# A greasy tail, a polar helix and an acidic edge: recognizing UPF0102 protein DCX00_09565

The target is UPF0102 protein DCX00_09565 from Flavobacteriales, and the binder is a nanobody, a single antibody domain. The site poses a mixed chemical problem. The target's C-terminal loop, I117 to P120, offers nonpolar side chains and exposed backbone. Beside it, a helix from L69 to H80 presents mostly polar residues, with L69 and I76 as its greasy points. At the edge, E46 and D114 supply negative charge. A binder must satisfy all three surfaces at once.

Target sequence: MRTTKRGLWGEGLAAKYLQSSGYTIVERNWRWRKLEIDLIARLHDEWVFIEVKTRKKGYLASALEAVDLHKQQRIIEASHHFIRRLSKPPMSIRFDIVCVEFDAVGSRIQHIPDAFISLP

Starting nanobody sequence: EVQLVESGGGLVQAGGSLRLFCAASGFTVSDYGMAWLRQAPGKRREWVALIRPDGSIVYADSVKDRFTISRDNAKNTVSLQMNSLKPEDTAIYFCARKEKYIIDLWGQGTQVTVSS

Folding the sequences together gives this model.
Amino acid sequence: MRTTKRGLWGEGLAAKYLQSSGYTIVERNWRWRKLEIDLIARLHDEWVFIEVKTRKKGYLASALEAVDLHKQQRIIEASHHFIRRLSKPPMSIRFDIVCVEFDAVGSRIQHIPDAFISLP
Amino acid sequence: EVQLVESGGGLVQAGGSLRLFCAASGFTVSDYGMAWLRQAPGKRREWVALIRPDGSIVYADSVKDRFTISRDNAKNTVSLQMNSLKPEDTAIYFCARKEKYIIDLWGQGTQVTVSS
């Protein structure tokens, strides 16, 4: 019933963090068919595609593993469909991860810019 | 024990040439897309050249006609011939293995410095 509330809360925190860091949030939870991107933002002339990870502070074996390769492939594919809808080709694109870690006391954000790279 | 080891980096004058080598172990280079990427000081890592399993090759616009990627299946290596080098080519150069859209294996990199 509430499985998406934590995710939406985490995405909200990530969006606020990015805005305070100078990003403009363009889309949230953007979807194309089965593909989705958590946040799409602008920083200067860059289009930034962001995966938000929300997790409780605790057991984190390989928790800083920033990369699920299958998920990266899906995000990159989604970004191609988003970019094709733009009136001007992007000068630069980037893929980031924002990790929101929380406990009973509060939350902490780790922003990993340029976390993975698309190859043609 | 899957790994990539780059070599051949160094200091070269502008207009000069340098050849980089990438030795692969634990897999066959011709089964994958193999790429060279570079990262200049203070800049993001950028793609430079890609050779696909079928032998097709793609270059970034900034290096087109100056750089040549090649593959030696007998030695299980990938090379990058860099000609007409510019100070802007100064970077750490990485060899990488492509799986679908992404890189799933990186080398440690080799420094190329182009002096004016």

Residues are numbered sequentially along each chain shown, not by an antibody scheme. Every structure and every outcome here is a prediction model's reading of the interface; nothing has been measured at the bench.

In the starting model, the binder's framework residue R44 forms salt bridges with target E46 and D114, while L37, R45 and W47 lie against the C-terminal loop. From CDR2, L50 rests on P120 and the R52 side chain hydrogen-bonds to that residue's backbone. CDR3 spans both surfaces: K98, Y101 and I103 reach L119, and K100, Y101 and I102 meet the helix.

## D104K

The candidate D104K, near the end of CDR3, is probably a worse binder, so the parent stays as it is. In the parent, binder D104 makes only marginal contact with target L69. With lysine the model settles on no reliable placement, so there are no new contacts to interpret. The swap replaces a negative charge with a positive one, which may disturb CDR3, but the contacts do not show how.

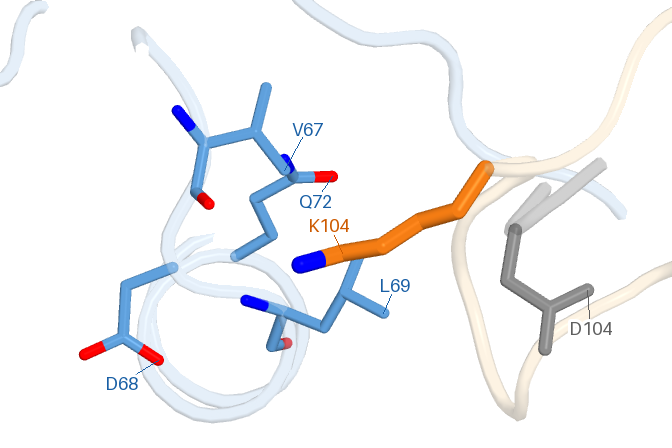
D104K laid onto the parent's pose, with the old side chain in gray, the new one in orange and target residues V67, D68, L69 and Q72 in blue. Here and below, any dashes link polar atoms that lie close in one sampled model; the discussion ignores those that don't recur across predictions.

## D104Y

Predicted effect on affinity, D104Y: detrimental. The parent is retained. The same binder position now carries a large aromatic ring in place of a small acid. Its slight touch on target L69 gives little to build on, and the model again finds no dependable pose. Loss of the acidic group is one plausible reason, though the parent's contacts do not establish it.

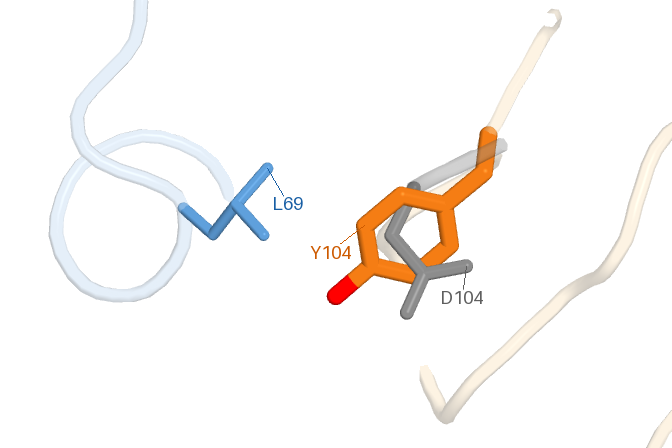
D104Y laid onto the parent's pose, beside target residue L69.

## I102V

With I102V, the predicted association of this binder with the target seems to improve, and the mutation is carried forward. In CDR3, I102 lies against L69, Q72 and Q73 on the target helix. Valine, shorter but still nonpolar, keeps Q72 and Q73 and gives up L69. The lost contact does not explain a gain; perhaps the smaller side chain simply fits this mostly polar patch with less crowding.

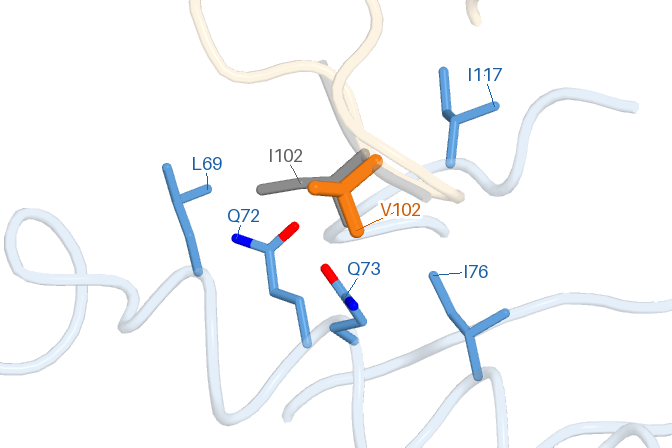
I102V in CDR3, with target residues L69, Q72, Q73, I76 and I117.

## I103V

Here's the takeaway for I103V: predicted binding improves. The new parent therefore carries V102 and V103. Binder residue 103 faces L119 in the target's C-terminal loop, and it does so both as isoleucine and as valine. The chemistry stays nonpolar while the side chain loses some bulk. A slightly easier fit is possible, but the unchanged contact cannot confirm it.

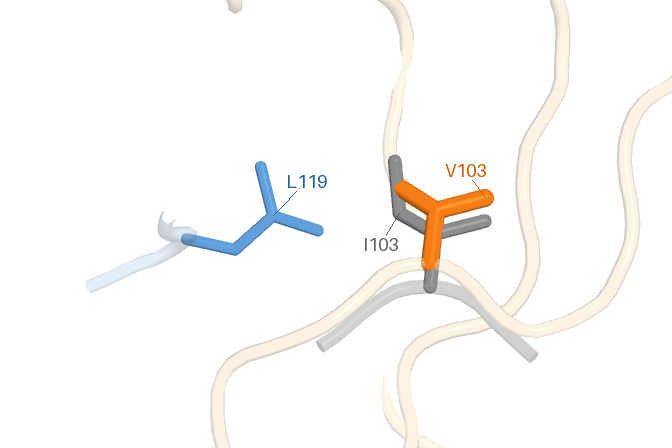
I103V in CDR3, facing target residue L119.

## V58P

V58P, in CDR2, is probably a neutral change, and the parent is kept. Neither valine nor proline at binder position 58 holds a steady contact with the target in these models. Proline restricts the backbone more than valine does, yet the prediction registers no clear cost or benefit. With no lasting contact to lose, a flat result is reasonable.

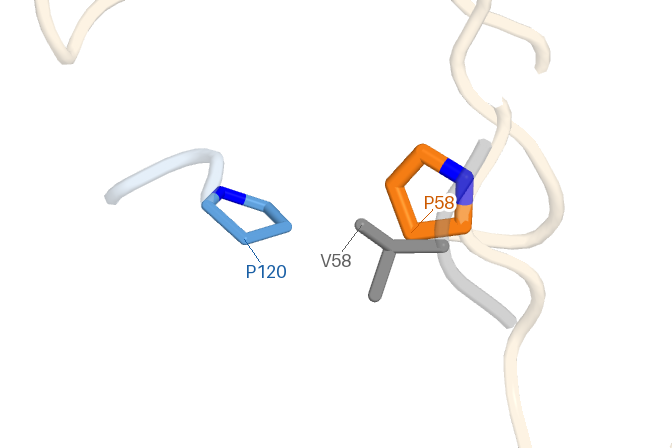
V58P in CDR2, shown near target residue P120.

## K100R

Predicted effect on affinity, K100R: none expected. The parent is unchanged. In CDR3, K100 lies along Q73 on the target helix. Arginine keeps that contact and adds a salt bridge to target E77, a sensible pairing of opposite charges. The bridge brings no predicted advantage, perhaps because its attraction is offset by the cost of removing water from both charged groups.

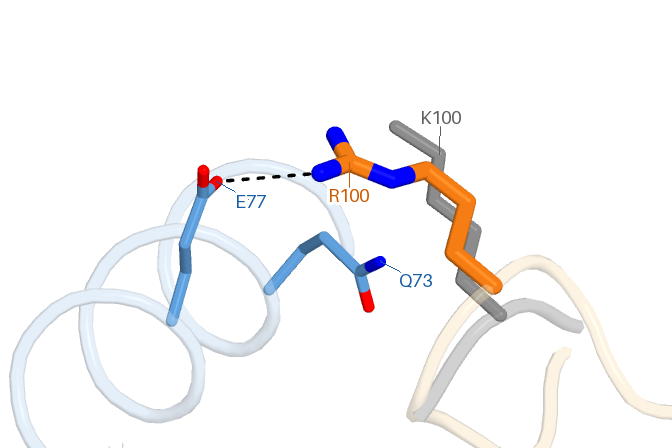
K100R in CDR3, with target residues Q73 and E77.

## Y101Q

With Y101Q, the predicted association seems to hold, and the parent keeps its tyrosine. Binder Y101 covers I76, E77 and H80 on the helix, while its backbone pairs with the backbone of target L119. Glutamine retains I76 and the backbone pairing but loses E77 and H80. The surviving hydrogen bond may cushion the loss of the aromatic ring's broader surface.

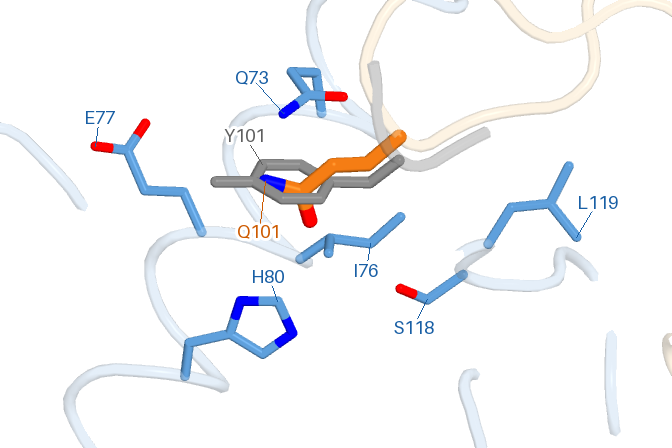
Y101Q in CDR3, with target residues Q73, I76, E77, H80, S118 and L119.

## D104Q

Here's the takeaway for D104Q: predicted binding deteriorates, and by a large margin. The parent is kept. Glutamine is polar but uncharged and longer than aspartate. The parent's D104 only grazes target L69, and the variant has no trustworthy pose. The result fits a need for the acid at this binder position, but its role cannot be read from contacts with the target.

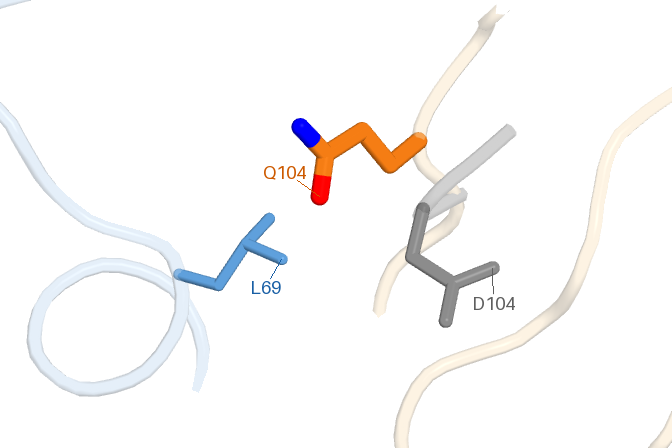
D104Q at the end of CDR3, with target residue L69.

## D104I

D104I is probably a much worse binder, and the parent remains in place. Isoleucine might look suited to nearby target L69, since both are nonpolar. Yet the model offers no reliable arrangement in which they meet. Here too the negative charge is gone, so the acid may matter more to the binder's own loop than to the target, an inference the contacts leave untested.

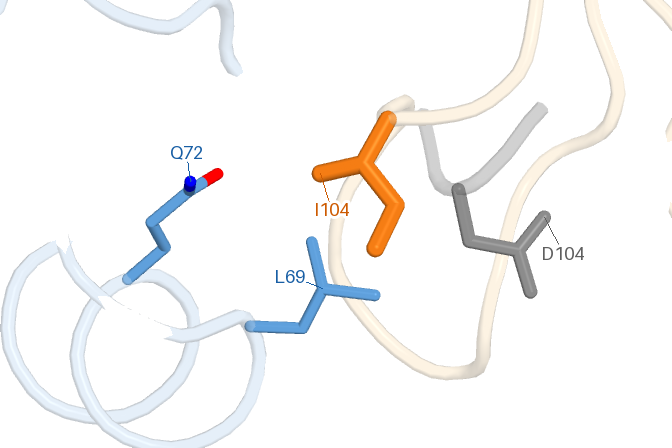
D104I laid onto the parent's pose, with target residues L69 and Q72.

## L50K

Predicted effect on affinity, L50K: strongly detrimental. The parent keeps leucine. Binder L50, in CDR2, rests against P120 near the target's C-terminus. Lysine puts a positive charge where a nonpolar side chain had met a nonpolar ring, and the model no longer finds a convincing pose. The likely penalty is the cost of placing that charge against a greasy surface.

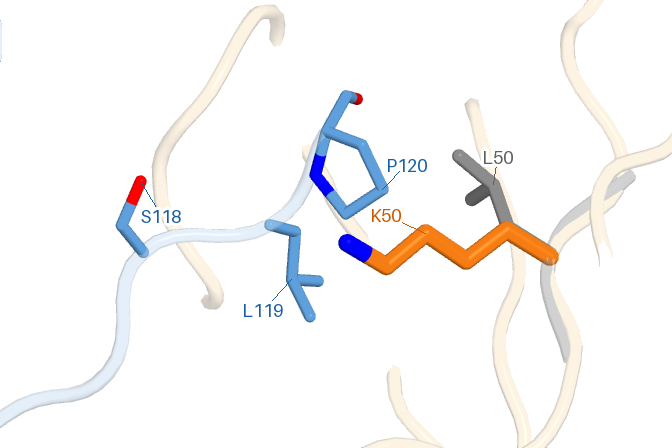
L50K laid onto the parent's pose, with target residues S118, L119 and P120.

## V103L

With V103L, the predicted association of binder and target seems to deteriorate, so V103 stays. Leucine still touches L119 in the target loop, and binder D104 gains a contact with L69. Elsewhere, however, L50 loses P120 and Y101 loses its backbone pairing with L119. The bulkier leucine may push neighboring parts of the interface out of register.

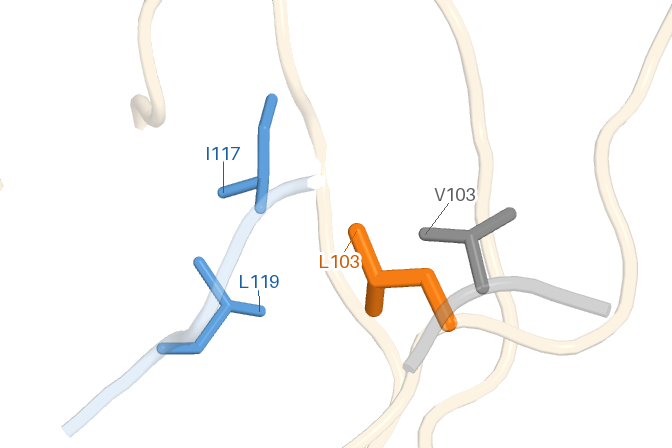
V103L in CDR3, with target residues I117 and L119.

## L50F

Here's the takeaway for L50F: predicted binding deteriorates. The parent still carries L50. Phenylalanine maintains the contact with target P120, and the side chain of binder K98 gains a hydrogen bond to the backbone of L119. Neither feature rescues the candidate. The ring is nonpolar, so its greater size, rather than its polarity, is the likelier problem.

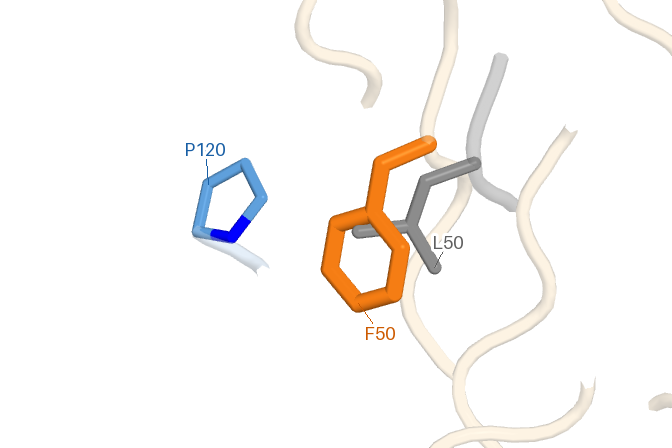
L50F in CDR2, against target residue P120.

## E99W

E99W is probably a better binder, and it becomes the new parent alongside V102 and V103. In CDR3, E99 offers a hydrogen bond from its backbone to target Q73, while its acidic side chain has no listed contact. Tryptophan instead lies on L69 and H70 of the target helix, and binder D104 also gains L69. A broad aromatic surface covering an exposed leucine is a plausible source of the gain.

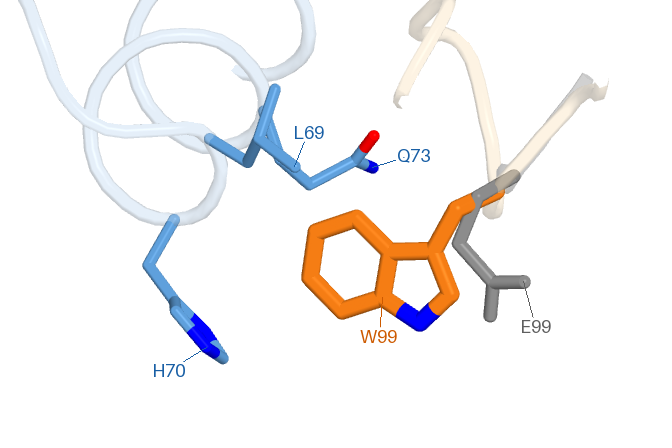
E99W in CDR3, with target residues L69, H70 and Q73.

## V102I

Predicted effect on affinity, V102I: detrimental. The parent retains valine. This mutation restores the starting residue, now beside W99. Binder V102 touches L69, Q72 and Q73 on the target; isoleucine keeps the first two and drops Q73. Binder Y101 also loses E77, and D104 loses L69. The extra bulk may disturb this crowded stretch of CDR3, in keeping with the earlier benefit of the reverse swap.

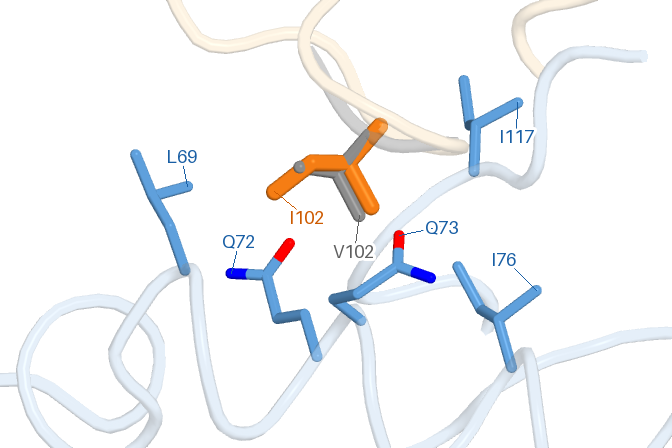
V102I in CDR3, with target residues L69, Q72, Q73, I76 and I117.

## K98M

With K98M, the predicted association seems to deteriorate greatly, and the parent is kept. Binder K98 lies against L119, and its side chain hydrogen-bonds to the backbone of target P120. Methionine touches I117 and L119 but cannot make that bond. The whole pose shifts: binder R44 exchanges some contacts around S92, I93 and R94, and R45 gains a salt bridge with D114. Loss of lysine's polar anchor is a likely contributor.

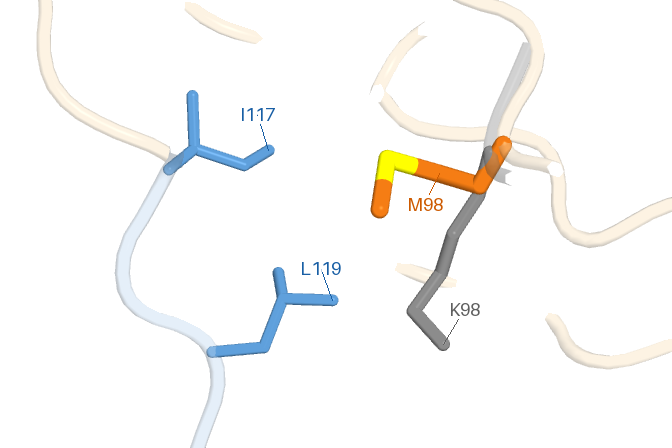
K98M in its new pose, with the old binder laid onto it and target residues I117 and L119 shown.

## V102P

Here's the takeaway for V102P: predicted binding holds steady. The parent keeps V102. Proline retains valine's contacts with target L69, Q72 and Q73 and adds I76. Elsewhere, binder A35 reaches L119, R44 gains a salt bridge with D114, and V103 pairs its backbone with that of I117. These additions bring no predicted gain, and the contacts do not say what offsets them.

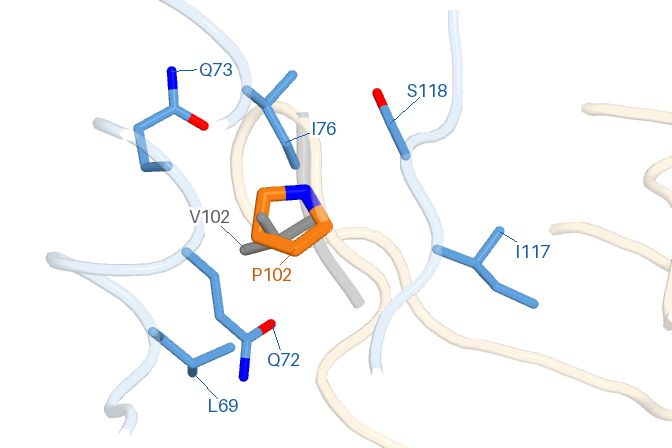
V102P in CDR3, with target residues L69, Q72, Q73, I76, I117 and S118.

## L50V

L50V is probably a better binder, and the parent now carries V50, W99, V102 and V103. Valine preserves the nonpolar contact between CDR2 and target P120 with a smaller side chain. Framework residue L37 also gains L119, and R44 gains a salt bridge with D114. The reduced bulk may let the domain settle closer to the target loop.

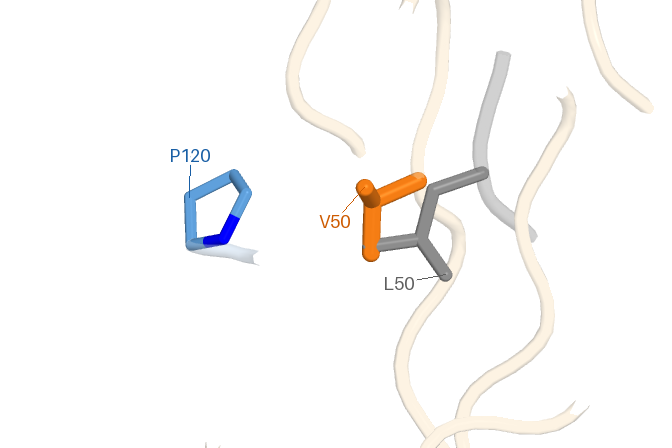
L50V in CDR2, against target residue P120.

## V102G

Predicted effect on affinity, V102G: detrimental. V102 remains in the parent. Glycine has no side chain to cover L69, Q72 and Q73; only its backbone hydrogen-bonds to target Q73. Binder W99 gains a similar backbone bond, but the K98 side chain loses its bond to the P120 backbone, and Y101 loses Q73. The missing nonpolar surface, and perhaps added loop flexibility, would account for the drop.

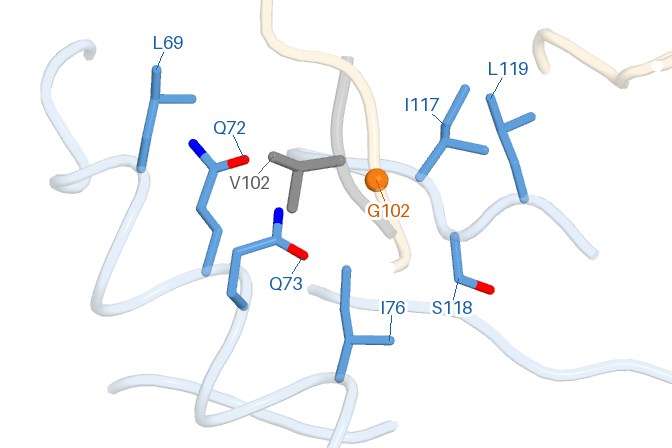
V102G in CDR3, with target residues L69, Q72, Q73, I76, I117, S118 and L119.

## V103I

With V103I, the predicted association seems to hold, and the parent is left unchanged. Isoleucine, the starting residue, still meets target L119. Binder A35 gains a contact with L119 while L37 loses one, an apparent exchange. The earlier step from isoleucine to valine was predicted to help, so the value of that smaller side chain may depend on the surrounding mutations.

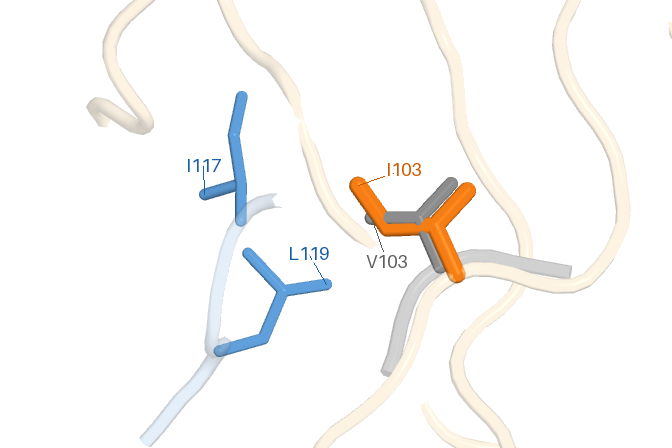
V103I in CDR3, with target residues I117 and L119.

## The final design

The overall best is the parent carrying L50V, E99W, I102V and I103V. It is predicted to be a far better binder than the starting nanobody, with a confidently modelled interface.

Final nanobody sequence: EVQLVESGGGLVQAGGSLRLFCAASGFTVSDYGMAWLRQAPGKRREWVAVIRPDGSIVYADSVKDRFTISRDNAKNTVSLQMNSLKPEDTAIYFCARKWKYVVDLWGQGTQVTVSS

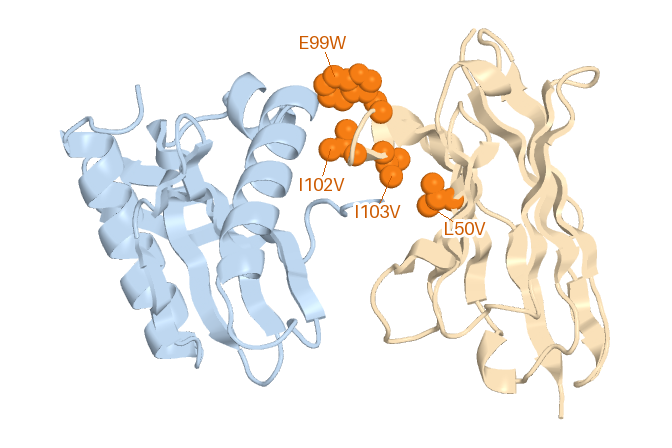
The whole final complex, with the target in pale blue, the binder in pale orange and the side chains that differ from the start as orange spheres.

## What this target wants from a binder

The predictions favor a nonpolar CDR2 side chain of modest size against target P120. At binder position 50, valine is preferred to leucine, while phenylalanine looks too large and lysine carries an unwelcome charge. Nearby, the side chain of K98 should be kept: it reaches the backbone of P120, and its replacement by methionine is predicted to be very costly.

Against the target helix, position 99 benefits from a broad aromatic side chain over L69 and H70; only tryptophan was tried there. Position 102 favors compact nonpolar bulk. Valine is preferred to isoleucine, proline is about equal to valine, and glycine gives too little. Position 103 wants a nonpolar side chain facing L119. Leucine looks unfavorable, but the choice between valine and isoleucine appears to depend on context.

Aspartate at position 104 is best left alone. Lysine, tyrosine, glutamine and isoleucine are all predicted to weaken binding, although its slight contact with L69 does not explain why. Positions 58, 100 and 101 tolerate the single substitutions tried, so an added salt bridge to E77 is no assurance of a gain.

Framework R44, paired with E46 and D114, and R52, bonded to the P120 backbone, persist in the final model. They were never varied, so their importance remains an inference from charge and contact. Overall, the predictions favor compact nonpolar side chains at the C-terminal loop, an aromatic cover over L69, and polar anchors kept where they already meet backbone or opposite charge.